A site crowded with charges of both signs is an awkward place to bind, because every charged group that gets buried must trade water for a new partner. This site, on shikimate kinase from Bacillaceae, mixed acidic and basic side chains with nonpolar patches of leucine and methionine, spread over helices and loops. The binder was a nanobody.

Target sequence: MNDRIYLTGFMGSGKTTVGQALGKALGYQVIDTDQWIEEDQQKKIKEIFNEGGEKLFRSLETAALRELTQKKAVITTGGGIILKEENRQIMKGSGTVIFLDCAIEEVIRRTSNDDSRPLLKEKSKGDIQSMYEDRLPLYKEADIHLDTTGRSILEIVAELKSAMLK

Starting nanobody: QVQLVESGGGLVQAGGSLRLSCAASGSTLYFDVMGWYRQAPGKQREVVATSYSDDTTVYADSVKGRFTISRDNDKNTVDLQMNNLKPEDTADYYCRASADYGRDDFLLYWGQGTQVTVSS

Predicted structure:
Amino acid sequence: MNDRIYLTGFMGSGKTTVGQALGKALGYQVIDTDQWIEEDQQKKIKEIFNEGGEKLFRSLETAALRELTQKKAVITTGGGIILKEENRQIMKGSGTVIFLDCAIEEVIRRTSNDDSRPLLKEKSKGDIQSMYEDRLPLYKEADIHLDTTGRSILEIVAELKSAMLK
Amino acid sequence: QVQLVESGGGLVQAGGSLRLSCAASGSTLYFDVMGWYRQAPGKQREVVATSYSDDTTVYADSVKGRFTISRDNDKNTVDLQMNNLKPEDTADYYCRASADYGRDDFLLYWGQGTQVTVSS
């Protein structure tokens, strides 16, 4: 089993919750890339975007991934981390990449009360689905794909452990 | 305000070619994703081709080898060269651009669409 286990997926796919449960089940620490960047920069992600935009943030994601190749951890990632090929290559070259997938109806339900994404709350189901479709080919580059729709955390963790042992 | 303006649609015979163009105006924002969608009458909208800011491109299986997406990040334009057109390519074609706005919140823009009709 690899020392780095990366969880990727669209918003609302349960990366944070699954990551914490998987880390506990494996005895791995859990590290979130967005939180890592915030602690390193002493700034919130929103402030980083306001100062240097997406280009700055993607470079900070890449730097974080390079540092994390030294850790034994479950690593939860932002939904856009797969948009940069170098990030995908670092993750695939240094650990197991897991795509957590979820039906768009569940994504909408899970994010409908999420004040941290005010622009998302203004978007139609069709808009959210199109964002998912844009990213799906890149998410599918992962080593393991798991649909989390309607499944308990315990079921998800058990299946992930089984998949990683093959 | 950001506006996406498509051009290049029209009527063409099967086997022919068209080049669609899309320009984003009113912003210096770099888009991480630009692409083309299409919707045929009575069908759901589908992705045709996607261009990412690092020059990665992805195509729907139905258009691979026939369509080529290209983008110019300096001009904020994305083009779709459509070759060997078939009647099944008949649809309204829509340009789209998006950017992350922190924590998976996002900006999303659609063009108004340009009609492509491929006659036999």

Numbering runs sequentially along each chain, without an antibody scheme. All structures and outcomes here were computed, with effects judged by a predicted interface score and none tested at the bench.

At the start, the binder's CDR3 reached from target D34 and E38 across to L119 and M131, while CDR1, CDR2 and part of the framework lay around target D134. Each variant was built on the working design, the best one so far, and compared with it.

The first variant combined F31→N in CDR1 with F106→I in CDR3. F31 only grazed target E54, whereas F106 nestled among target M11, L120, K123, I128 and M131, its backbone hydrogen bonded to K123. The variant ranked lower. N31 found no steady partner, and I106 rested on just M131 and R135, suggesting that a short, branched side chain could not span the ring's pocket.

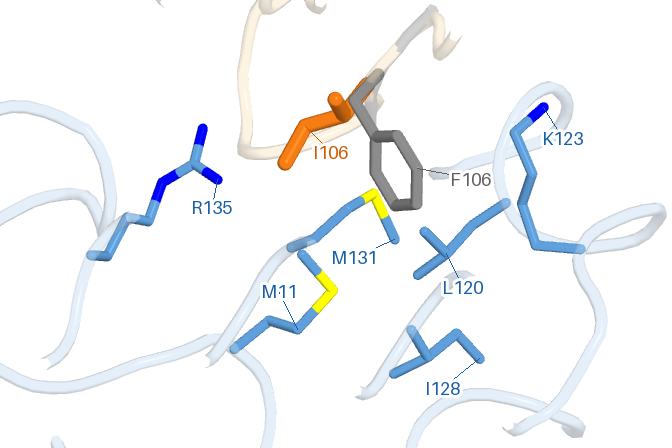
F106→I among target M11, L120, K123, I128, M131 and R135, with the old side chain gray, the new one orange and target residues blue. Here and below, any dashes link polar atoms that lie close in one sampled model; some don't hold up in repeat predictions, and the text doesn't count them.

V33→T in CDR1 came with D104→T in CDR3. V33 leaned on target D134, and D104 formed salt bridges with target K15 and R135, touched M11 and hydrogen bonded to the G79 backbone. This pair was far inferior by the score, with no reliable placement of the binder. Removing an acid from such basic surroundings was a plausible cause.

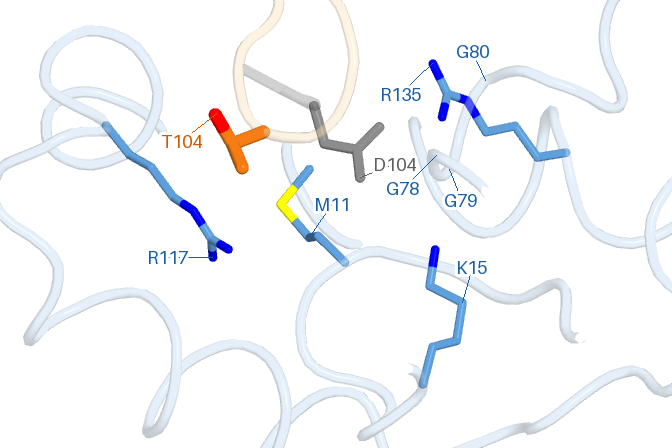
D104→T near target M11, K15, G79, R117 and R135.

V58→Y changed a single CDR2 residue that rested on target P137. It was predicted to stabilize the complex and became the working design. Y58 kept the same partner, probably covering it better, since an aromatic face stacks well against a proline ring.

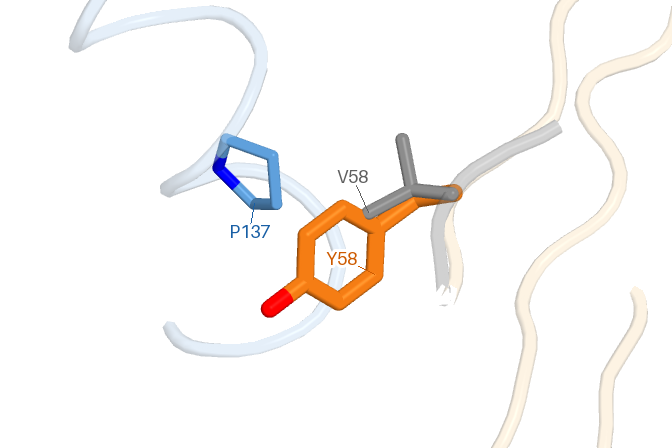
V58→Y beside target P137.

Next came Y52→F in CDR2 and L108→F in CDR3. Y52 lay against target L83, D134 and L138 and hydrogen bonded to the D134 backbone, while L108 touched target D127. The variant ranked far lower and gave no trustworthy pose. The missing hydroxyl, the added bulk at 108, or both could have been responsible.

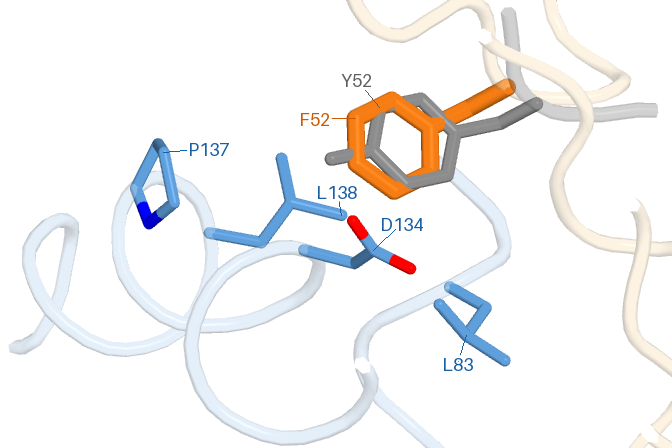
Y52→F with target L83, D134, P137 and L138.

G102→I and D105→Y enlarged two CDR3 residues. G102 brushed target I45 and F49, and D105 sat against target R117 and L119, hydrogen bonding to the backbone of L119 and L120. Together they were predicted to destabilize the complex severely, and the binding mode became uncertain. The loop may have needed glycine's flexibility, aspartate's hydrogen bonds, or both.

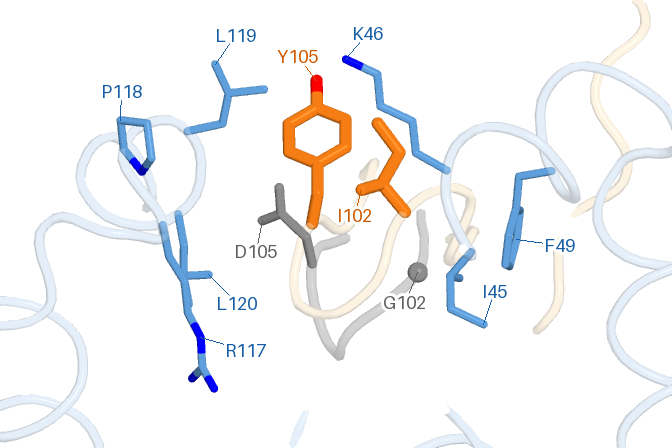
D105→Y and G102→I near target I45, F49, R117, L119 and L120.

T50→R altered a CDR2 residue at the fringe of target D134. It was paired with F106→L, whose ring now lay on target M11 and M131, with the backbone bond to K123 intact. The result ranked much lower. R50 gained a salt bridge with D134 and a hydrogen bond to the target's E133 backbone, and L106 touched target F10, M11 and M131. However, the K123 bond disappeared, as did the binder's V33 and Y58 contacts, so the new ion pair may have come at the expense of the surrounding fit.

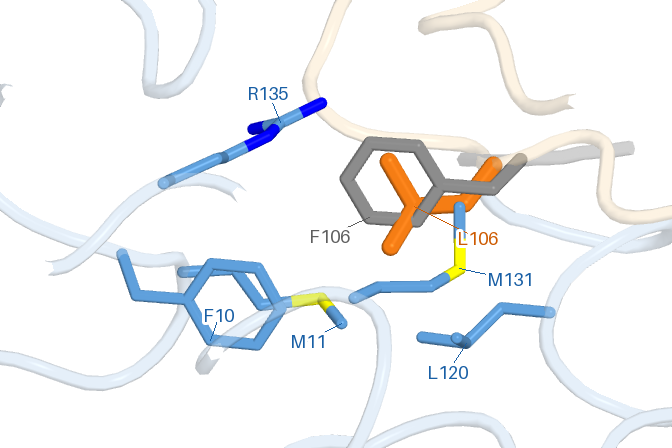
F106→L among target F10, M11, L120, M131 and R135.

D105→F, made alone, replaced the aspartate that bonded to the backbone of target L119 and L120. It proved inferior by the score. F105 still touched L119 but made neither hydrogen bond, and binder D100 lost its salt bridge with target R58. Despite the leucines, this spot apparently called for a group that could accept backbone hydrogen bonds.

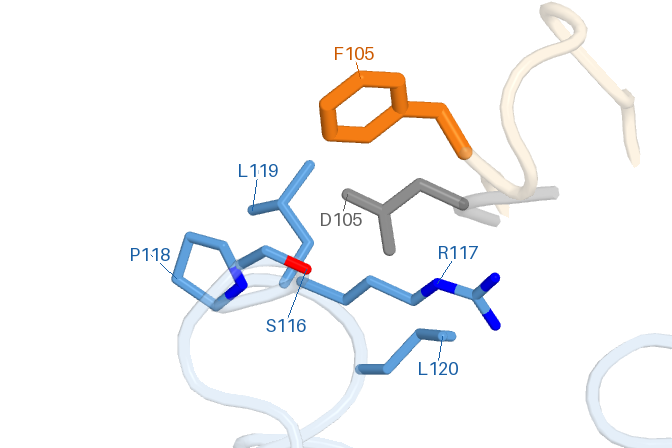
D105→F along target residues S116 to L120.

Y52→N shortened the residue lying across target L83, D134 and L138, while G102→K added a long cation near target I45 and F49. The variant fell far lower in the ranking, and no dependable pose emerged. Asparagine offers little nonpolar surface and lysine could have crowded the loop, but the two effects could not be separated.

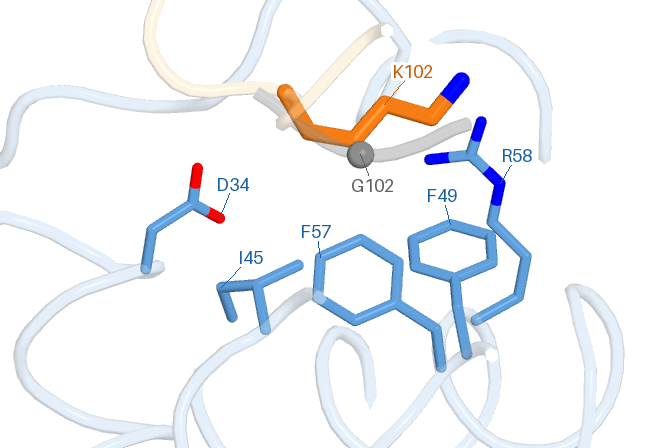
G102→K near target D34, I45, F49, F57 and R58.

R96→Y and F106→W both fell in CDR3. R96 hydrogen bonded to the side chain and backbone of target S130 and formed a salt bridge with D134, while F106 lay on target M11 and M131. The predicted destabilization was large, leaving the binder's position unresolved. Tyrosine could not supply arginine's charge, and tryptophan may have been a poor fit for the pocket.

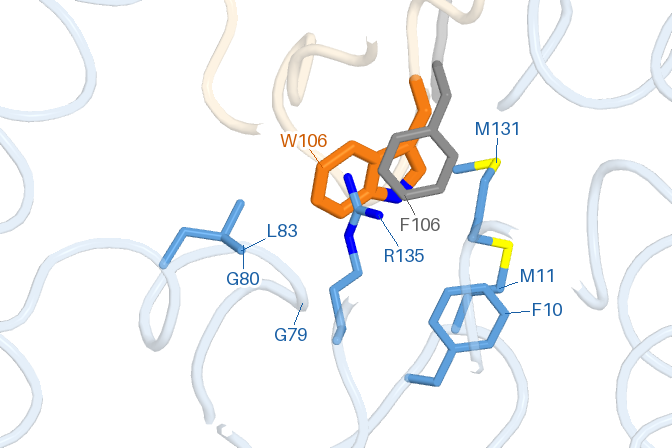
F106→W with target F10, M11, L83, M131 and R135.

Y52→H and D105→E were chemically milder changes to the residues bonded to the target backbone, at D134 and at L119 and L120 respectively. They ranked far below the working design. H52 scarcely reached target L83 and L138, E105 touched only L119, and those hydrogen bonds were all gone. Since glutamate kept the charge, side-chain length seemed to matter at 105.

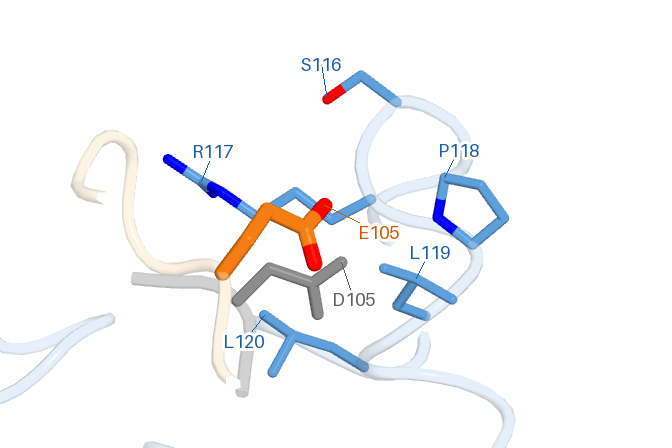
D105→E beside target residues S116 to L120.

D104→Y was tried by itself. In the working design, D104 touched target M11, bonded to the G79 backbone and paired with R117. The mutation was predicted to destabilize the complex. Y104 made only glancing contact with target I45, S116 and R117, and binder D100, R103 and L107 each lost a contact. A bulky neutral ring probably could not occupy the acid's niche, shifting the loop.

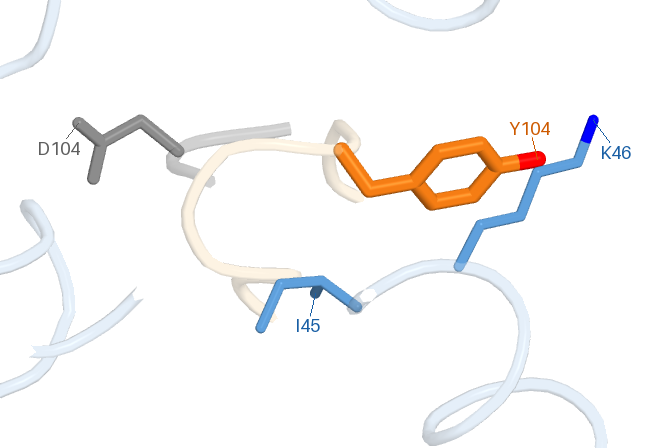
D104→Y with target I45 and K46, the old binder laid onto the new pose.

T56→W changed a CDR2 residue lightly touching target E85, R88 and L138, and L108→R put a cation where leucine met target D127. By the score, the combination was greatly inferior, and it yielded no credible pose. Any attraction to D127 was presumably outweighed, perhaps by the bulk of either newcomer.

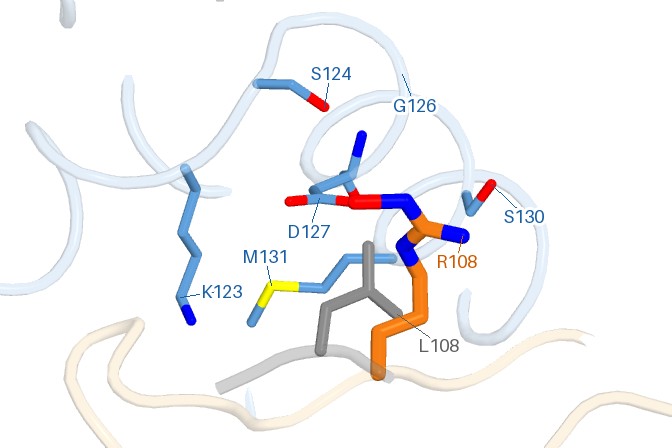
L108→R near target K123, D127, S130 and M131.

V33→A trimmed the side chain against target D134, and L107→M swapped a CDR3 residue resting on target L119. This variant ranked much lower. A33 hardly reached D134, while M107 retained L119. Thinner packing may have contributed, though the contacts did not explain so large a drop.

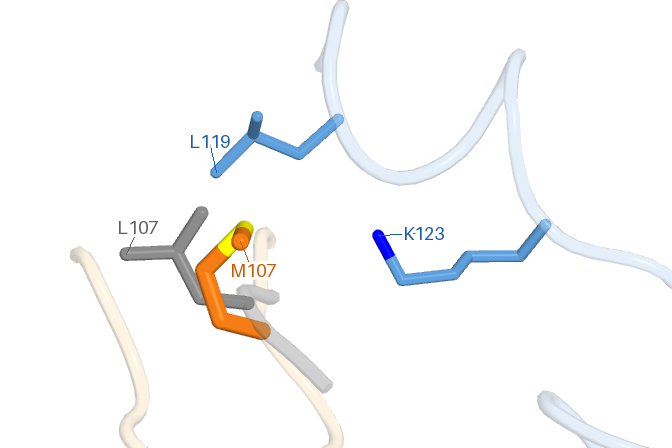
L107→M beside target L119 and K123.

F31→L and V33→I kept two CDR1 positions nonpolar, the first skimming target E54 and the second lying on target D134. The ranking was essentially unchanged, and the working design stayed as it was. L31 had no stable partner, and I33 added contact with target L83 to no evident net benefit.

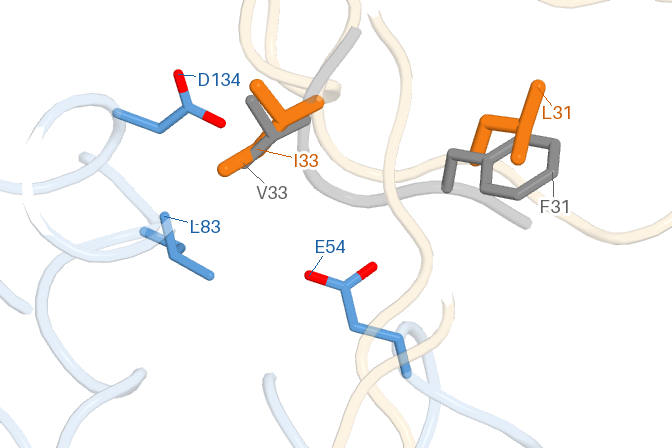
V33→I and F31→L with target E54, L83 and D134.

F31→D and Y101→T removed two aromatic rings, one at the edge of target E54 and the other, in CDR3, on target L119. The pair was superior by the score, and both mutations joined the working design. D31 had no steady contact. T101 kept L119 and gained a backbone hydrogen bond to target K46, which also formed a salt bridge with binder D105. The smaller residue may have let the loop settle toward K46, although neither mutation was tested alone.

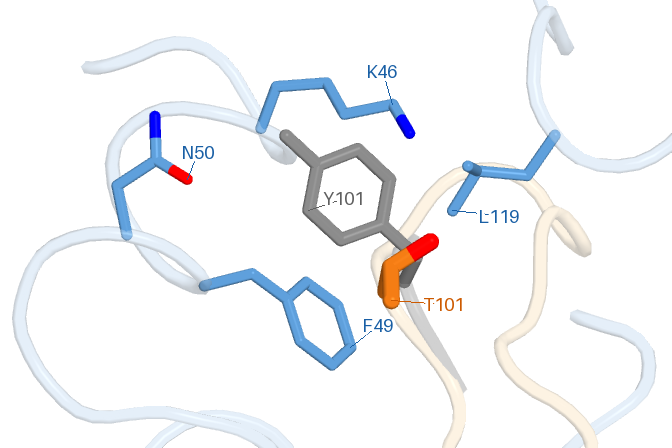
Y101→T with target K46, F49, N50 and L119.

V33→T and Y52→F were then combined. Both old residues touched target D134, with Y52 also bonding to its backbone and covering L83 and L138. The variant ranked lower. T33 only brushed D134, and F52 kept all three packing partners but lost the hydrogen bond. Every variant lacking Y52 had fared worse, which hinted that its hydroxyl mattered, though each carried a second mutation.

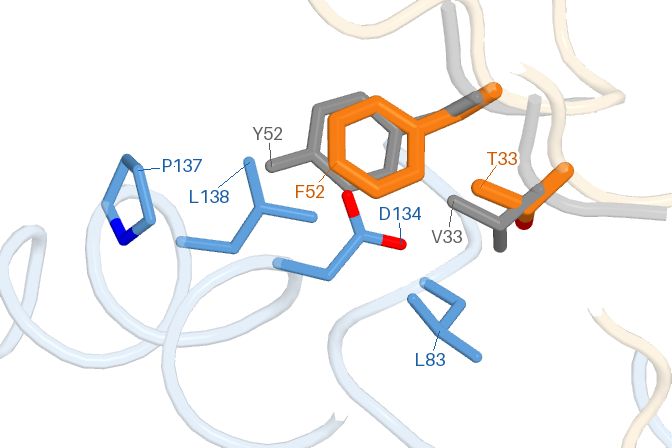
Y52→F and V33→T near target L83, D134, P137 and L138.

D32→S accompanied V33→T in another variant. D32, originally close to the like charge of target E54, by now had no steady contact, while V33 still leaned on target D134. The pair was predicted to stabilize the complex and was kept. S32 remained without a partner, T33 lightly touched target L83 and D134, and binder D104 gained packing against target R117. The contacts offered little explanation, though shedding an acid near E54 might have helped. Threonine was tolerable here, which cast suspicion on its partner mutations in the earlier losses.

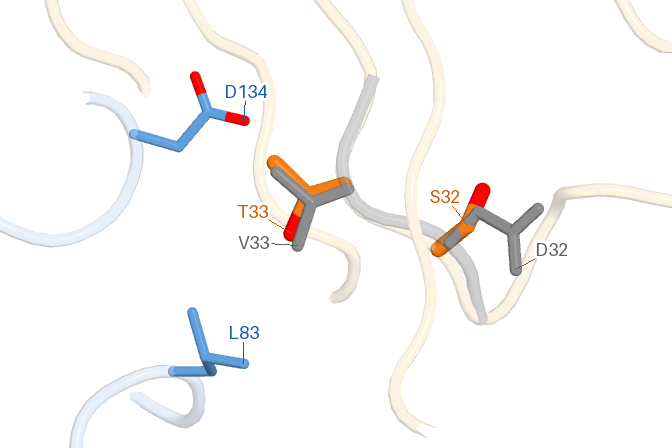
V33→T and D32→S beside target L83 and D134.

That variant was the best overall. Carrying F31→D, D32→S, V33→T, V58→Y and Y101→T, it ranked far higher than the start and had a confidently predicted interface, in which binder D31 touched target K55.

Final nanobody: QVQLVESGGGLVQAGGSLRLSCAASGSTLYDSTMGWYRQAPGKQREVVATSYSDDTTYYADSVKGRFTISRDNDKNTVDLQMNNLKPEDTADYYCRASADTGRDDFLLYWGQGTQVTVSS

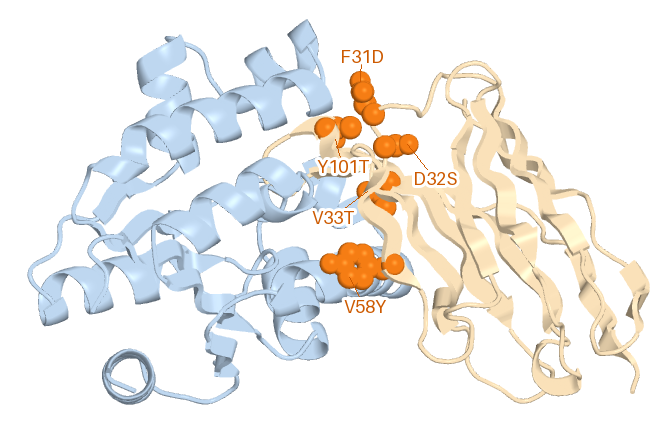
The whole final complex, with the target pale blue, the binder pale orange and side chains that differ from the start as orange spheres.

For this target, the predictions favored a CDR3 rich in well-placed charges. Binder D100 paired with target R58 and R135, R103 with D34 and E38, and R96 with D134, although the first two were never mutated. Single mutations supported aspartate over an aromatic ring at 104, near target R117, and at 105, beside target L119. They also supported tyrosine over valine at 58, against target P137.

Paired mutations pointed, less firmly, to keeping phenylalanine at 106 for the pocket around target M11 and M131, tyrosine at 52 for target L83, L138 and the D134 backbone, and glycine at 102. Threonine suited 101, and the CDR1 edge accepted small polar residues. The predictions mostly disfavored adding bulk within CDR3, giving up hydrogen bonds to the target's backbone, and gaining a salt bridge at the cost of the packing around it.